The binder covered a face of the pyocin activator protein PrtN, from Pseudomonadota, where a largely hydrophobic loop lay between a basic helix and a helix bearing both nonpolar and polar side chains. Every structure and effect described here came from computer prediction, not measurement.

Target sequence: MSQVSTFFALLAEYSESEVPLADVCQKYFGLSPAKAAARAGRHALPIPAWRGGSQKSIWLISLKDLAEFIDKQRELAWREWRLVNS

Starting antibody Fv: VH: QVQLVQSGAEVKKPGASVKVSCKASGYTFAFSFIHWVRQAPGQGLEWVGWINAYMGYTLYAQKFRGRVTMTRDTSISTAYMELSRLRSDDTAVYYCARKKFPAFVDNDGFDPWGRGTLVTVSS VL: QAVLTQPPSVSGAPGQRVTISCTGSSSNKGGGEDVHWYQQLPGTAPKLLIYENNKRASGVPDRFSGSKSGTSASLAITGLQAEDEADYYCQSYDDSTKGAVFGGGTQLTVL

Co-folded model of the target and the binder:
Amino acid sequence: MSQVSTFFALLAEYSESEVPLADVCQKYFGLSPAKAAARAGRHALPIPAWRGGSQKSIWLISLKDLAEFIDKQRELAWREWRLVNS
Amino acid sequence: QVQLVQSGAEVKKPGASVKVSCKASGYTFAFSFIHWVRQAPGQGLEWVGWINAYMGYTLYAQKFRGRVTMTRDTSISTAYMELSRLRSDDTAVYYCARKKFPAFVDNDGFDPWGRGTLVTVSS
Amino acid sequence: QAVLTQPPSVSGAPGQRVTISCTGSSSNKGGGEDVHWYQQLPGTAPKLLIYENNKRASGVPDRFSGSKSGTSASLAITGLQAEDEADYYCQSYDDSTKGAVFGGGTQLTVL
Repeated sequence: MSQVSTFFALLAEYSESEVPLADVCQKYFGLSPAKAAARAGRHALPIPAWRGGSQKSIWLISLKDLAEFIDKQRELAWREWRLVNS
Repeated sequence: QVQLVQSGAEVKKPGASVKVSCKASGYTFAFSFIHWVRQAPGQGLEWVGWINAYMGYTLYAQKFRGRVTMTRDTSISTAYMELSRLRSDDTAVYYCARKKFPAFVDNDGFDPWGRGTLVTVSS
Repeated sequence: QAVLTQPPSVSGAPGQRVTISCTGSSSNKGGGEDVHWYQQLPGTAPKLLIYENNKRASGVPDRFSGSKSGTSASLAITGLQAEDEADYYCQSYDDSTKGAVFGGGTQLTVL
């Protein structure tokens, strides 16, 4: 069966290979933009975030890294679900 | 149940290195940070650093940069802390503690903690 | 770098209320950085009590509570019991070093 990859599904939604952290942090990390930015600044997110050339630039994350994290998260959720229900 | 099981006590001479292990069970190790915190006898808690178990990135307290290396092996759910060029004032109990990734936020503190590994540095 | 200041000791009689303060320095800016609290019973590892300023960890009795205002945080223990005799640590993050920071600890004695 041909499946749409998580990366292509995200690309269809966000249209760019890099996405503002603020646009995705609630859905994928359960964080408000303010809390996500604070964690980004101390490298306390699951995947790297960066700013452009200034400290006032928005935080960005890689759509590819996010897709890989989602895939890993799903894989491990299925494994944990099987352990509880076996 | 969620556990962090640490390696046993170590006795070292000044100038040597020590490597402490922290094996996780009962949860998804890859979806956490492992923090290392030490406590010298009769003293408070001192943060050493953390490792992101998913990607392997680290952050060390400035005091330990150049002497500490944190690694992990996801295949056996184990984190390691190695401290080199040991001094007598590195004598302490070394704890590992879990910090969950934000996506699993039912508590946002260090929970659980390992039982600690006593490292004694003496001549 | 950030310093979290706690009183070195506090004491109270059984049934009383005690509070433990945790005051941040200029490097520990308020607002975005939460404060967490840990109990360390004699001879044991620390245990999470309060996370995100005021949320109790699982299994922690409701006589333990936390609050935060600006750079100052407080742990309150009501109905003090003998088993509450322990060391208590606050913990937050340092904006300048990007790392975790612990308060110096407070030794609670139950008289």

Binder residues carry H: for the heavy chain or L: for the light chain, and target residues have no prefix. Numbering is sequential along each chain. Each mutant was made from the incumbent, the best design at that point, and compared with it.

The swap H:F101L, in CDR-H3, was predicted to leave binding about the same, so the starting design remained the incumbent. The phenylalanine had rested against P46 and F69, whereas leucine reached only P46. Nearby, R39 lost its contact with H:P102 but gained a salt bridge to H:D106 and packing against H:D108, which may have offset the smaller side chain.

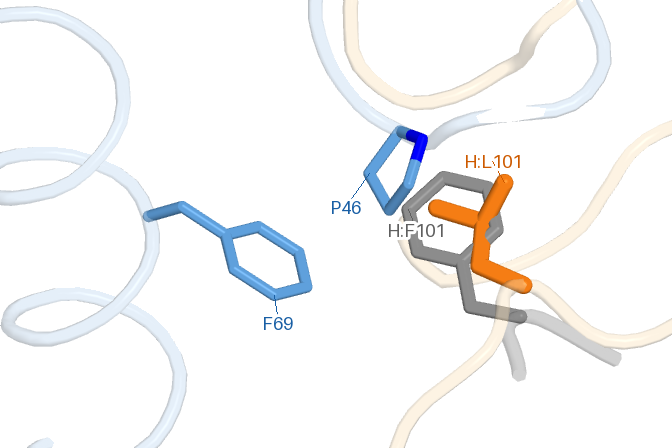
H:F101L beside P46 and F69, with the old side chain in gray, the new one in orange and target residues in blue. Only one of the repeated predictions is pictured each time, with dashes for its possible hydrogen bonds; the text goes by what most predictions agree on, which may be fewer bonds.

Combining H:F33D, H:A103Y and L:Y93R was predicted to weaken binding greatly. In the incumbent, H:F33 lay on A44 and L45, H:A103 on F29, and L:Y93 on R42. The mutant could not be placed reliably. A carboxylate against the nonpolar loop and an arginine beside R42 were both plausible liabilities, but no swap could be singled out.

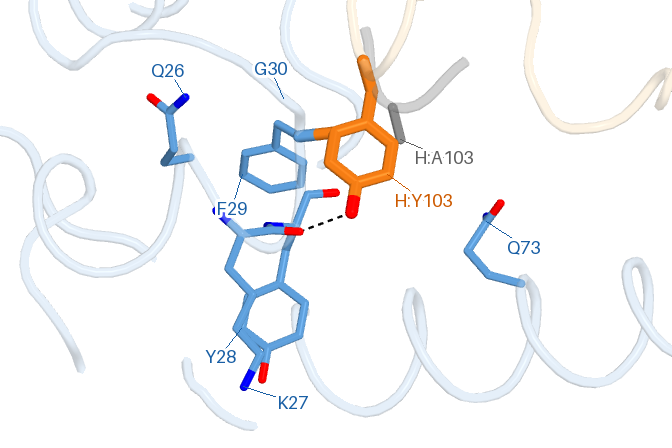
H:A103Y with the target stretch from Q26 to G30, and Q73.

A mutant carrying H:F31N, H:F33M and H:M55E was predicted to weaken binding. H:F31 had spread across F69, K72, Q73 and L76 on one helix, while H:F33 and H:M55 covered the loop at A44, L45, I47 and P48. The new contacts were uncertain, though putting an amide and a charge in place of nonpolar side chains probably cost hydrophobic burial.

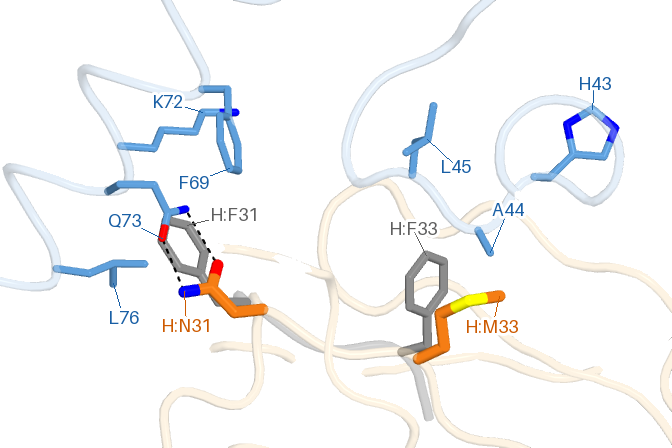
H:F31N and H:F33M with H43, A44, L45, F69, K72, Q73 and L76.

At the same positions, H:F31Y, H:F33I and H:M55W were predicted to weaken binding sharply. No dependable pose emerged to show what became of the helix and loop contacts. These side chains were still largely hydrophobic, which suggested that shape and size also mattered somewhere in this group.

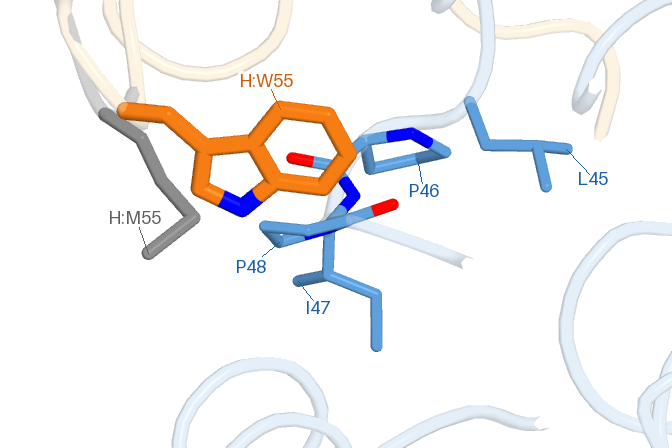
H:M55W laid onto the incumbent's pose, with L45, P46, I47 and P48.

Predicted binding was essentially unchanged by H:T28R in CDR-H1, and the swap was not kept. Threonine had touched L76; arginine did so too, reached A77 and formed a salt bridge with E80. An ion pair at the rim of the site may have earned little because it competed with water.

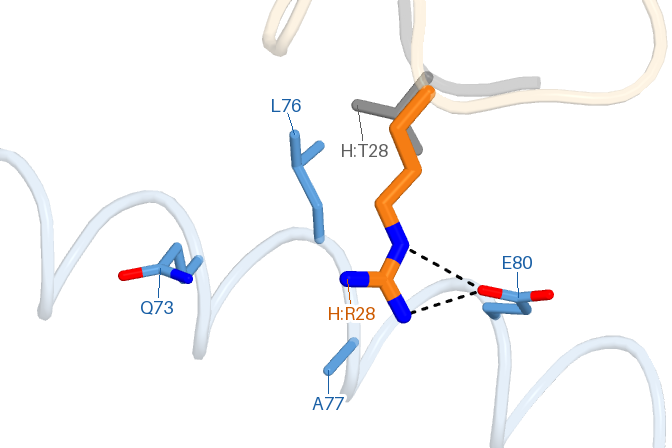
H:T28R near Q73, L76, A77 and E80.

Together, H:T28I, H:F33I and H:P102G were predicted to weaken binding severely. H:P102 had nestled among F29, L31, R39 and P46, with H:T28 on L76 and H:F33 on the loop. Glycine would have removed the proline ring and loosened CDR-H3. However, the mutant's pose was uncertain, and H:F33I, shared with an earlier poor mutant, was also a suspect.

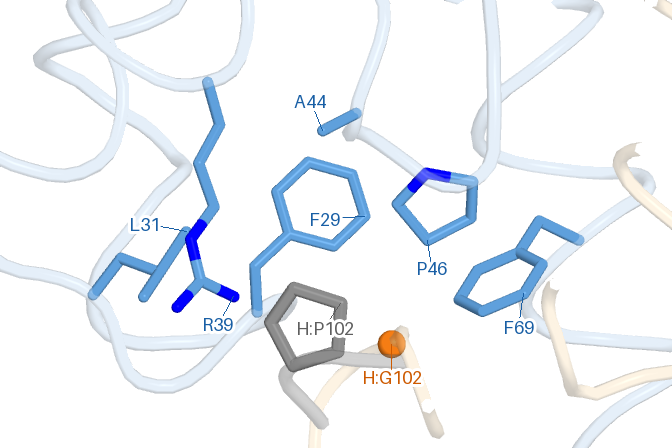
H:P102G laid onto the incumbent's pose, amid F29, L31, R39, A44, P46 and F69.

On its own, H:Y54L in CDR-H2 was predicted to weaken binding. The tyrosine had bridged loop and helix, lying against I47, F69 and K72 and hydrogen bonding to the F69 backbone. Leucine offered neither the flat ring nor the hydroxyl. Either loss could have mattered, and there was no trustworthy pose to separate them.

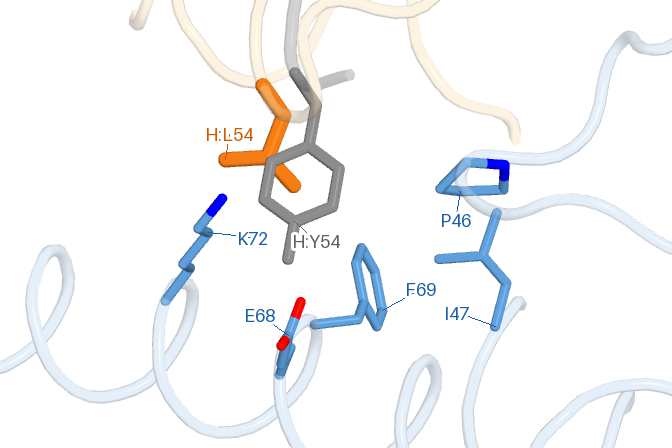
H:Y54L with P46, I47, E68, F69 and K72.

The CDR-H3 swap H:F104G was predicted to strengthen binding, and this mutant became the incumbent. Phenylalanine had leaned on Q73, while glycine only grazed F29 and G30. Elsewhere, H:D106 gained contact with L31 and a salt bridge to R39, and H:D108 took over from H:P102 in packing against R39. Shedding the ring may have let the loop settle better, though a similar shift around R39 had brought no net gain with H:F101L.

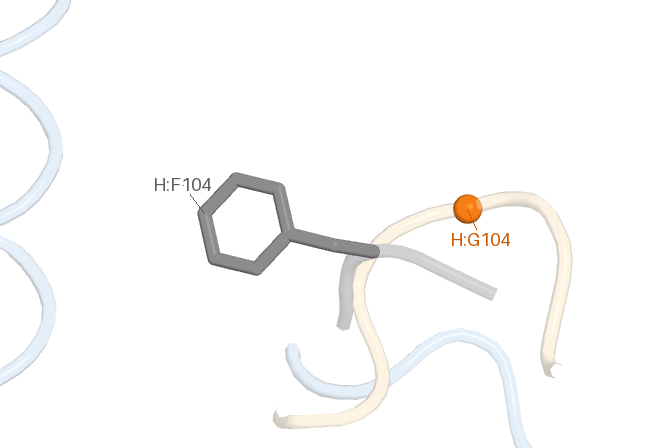
H:F104G with the old binder laid onto the new pose and no target residue close enough to be drawn.

In CDR-L3, L:K98S made no appreciable difference to predicted binding, so the lysine stayed. Serine preserved the hydrogen bond to the G41 backbone and the contact with R42, giving up only the packing against G41. The long, charged side chain therefore seemed dispensable.

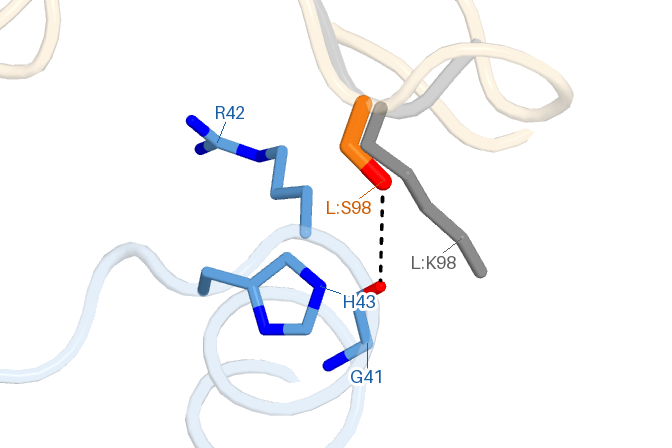
L:K98S beside G41, R42 and H43.

The set H:D108L, L:G32A and L:K98R was predicted to weaken binding by a wide margin. H:D108 had formed salt bridges with R39 and R42, L:K98 had met G41 and R42, and L:G32 had no consistent partner. With the mutant's placement unresolved, the likeliest inference was that leucine deprived the arginines of a countercharge, perhaps compounded by a new arginine nearby.

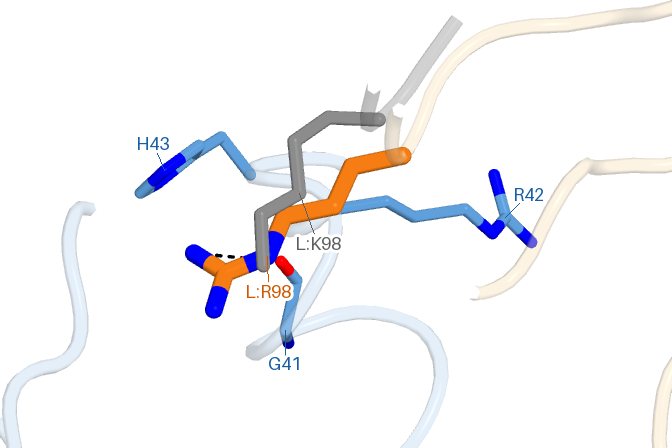
L:K98R beside G41, R42 and H43.

H:D108E was predicted to strengthen binding and joined H:F104G in the incumbent. Glutamate still lay against R39 and paired with R42, but lost the salt bridge to R39, while H:P102 regained its contact with that residue. The extra methylene may have given a better fit while preserving the negative charge.

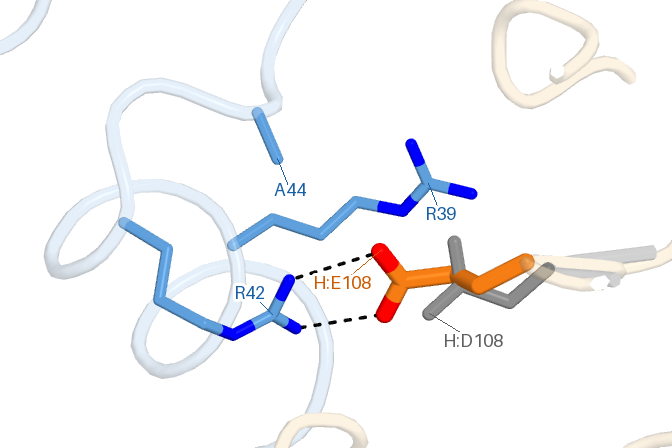
H:D108E with R39, R42 and A44.

Introducing H:F33Y, H:M55L and L:D34H was predicted to weaken binding substantially. The tyrosine kept A44 and added a hydrogen bond to the L45 backbone, and the leucine kept I47 and P48. Histidine, however, lost the salt bridge from L:D34 to K35. That target lysine also lost its pairing with L:E52 and ended up near the like charge of L:K55. The disruption around K35 looked the most probable cause, though no mutant isolated it.

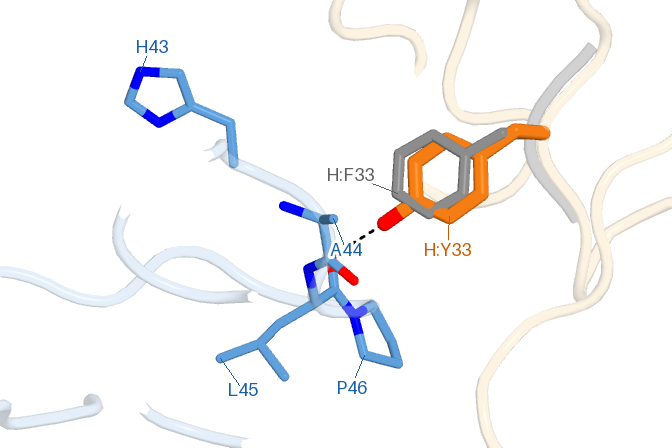
H:F33Y with H43, A44, L45 and P46.

With H:F101I, binding was predicted to weaken. Isoleucine still touched P46 and F69, and H:F33 regained L45, but neighboring H:P102 came off P46. Because leucine had been tolerated here, branching close to the backbone seemed a better explanation than loss of the aromatic ring, although the two swaps were made in different incumbents.

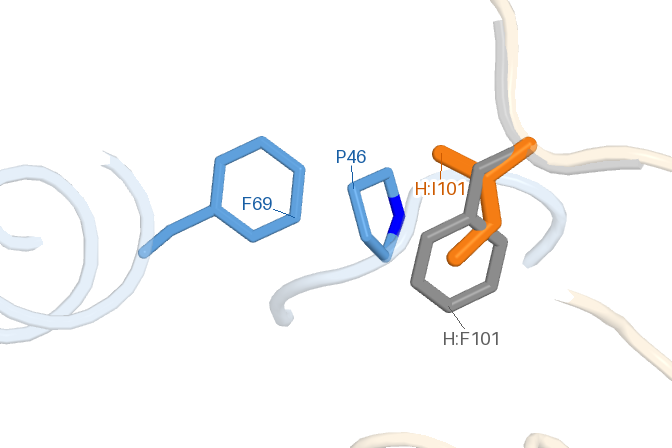
H:F101I beside P46 and F69.

The mutant with H:F31Q, H:E108Q and L:G32W was predicted to weaken binding drastically. It removed the ring that had covered F69, K72, Q73 and L76, neutralized the acid paired with R42, and added bulk where glycine had made no lasting contact. Any of these could have contributed, and the modelled complex was too uncertain to say which.

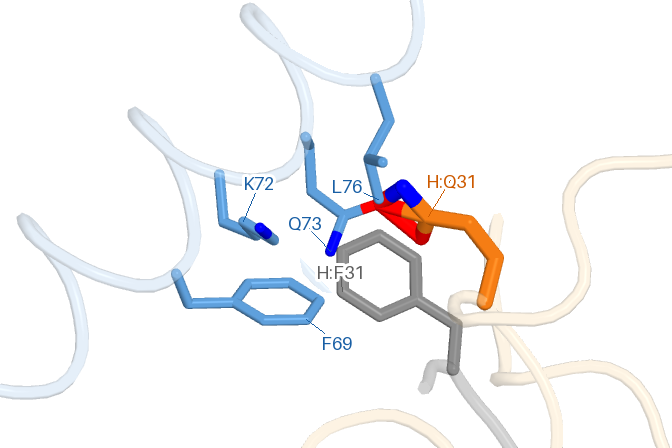
H:F31Q with F69, K72, Q73 and L76.

Made together, H:A103I, L:G32D and L:Y93W were predicted to strengthen binding, and all were kept. Alanine had only brushed F29, whereas isoleucine settled against F69. Tryptophan lay on R42 as tyrosine had, and H:E108 gained a salt bridge to R39. L:D32 found no stable partner, though its charge may have suited the basic surface. The gain could not be assigned to any one swap.

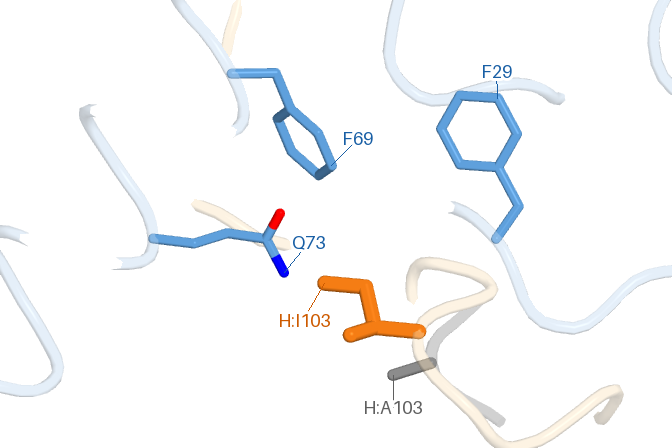
H:A103I with F29, F69 and Q73.

The best design overall thus carried H:A103I, H:F104G, H:D108E, L:G32D and L:Y93W. It was predicted to bind far more strongly than the start, with a confidently modelled interface.

Its sequence: VH: QVQLVQSGAEVKKPGASVKVSCKASGYTFAFSFIHWVRQAPGQGLEWVGWINAYMGYTLYAQKFRGRVTMTRDTSISTAYMELSRLRSDDTAVYYCARKKFPIGVDNEGFDPWGRGTLVTVSS VL: QAVLTQPPSVSGAPGQRVTISCTGSSSNKGGDEDVHWYQQLPGTAPKLLIYENNKRASGVPDRFSGSKSGTSASLAITGLQAEDEADYYCQSWDDSTKGAVFGGGTQLTVL

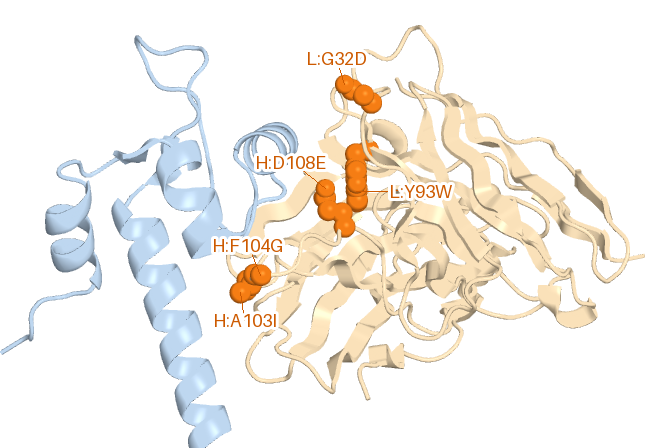
The whole final complex, with the target in pale blue, the binder in pale orange and side chains that differ from the start as orange spheres.

The predictions favored close-fitting nonpolar cover over the target loop and the helix around F69. In the best design, H:F31 and H:Y54 lay on that helix, H:F33, H:W50, H:M55 and H:Y57 lined the loop, and H:N52 and H:Y54 hydrogen bonded to target backbone. Of these, only H:Y54 was tested alone. CDR-H3 did best with phenylalanine at H:101, proline at H:102, isoleucine at H:103 and glycine at H:104.

Opposite K35, R39 and R42, the predictions favored acids: H:D106, L:E33, L:D34, L:E52 and, at H:108, glutamate over aspartate. An aromatic ring at L:93 covered R42. The single swaps to avoid were H:Y54L and H:F101I. Every mutant that replaced H:F31, H:F33 or H:P102, or removed an acid facing the basic patch, was also predicted to bind more weakly, although each carried other swaps. Extra reach at H:28 and a shorter side chain at L:98 brought no predicted benefit.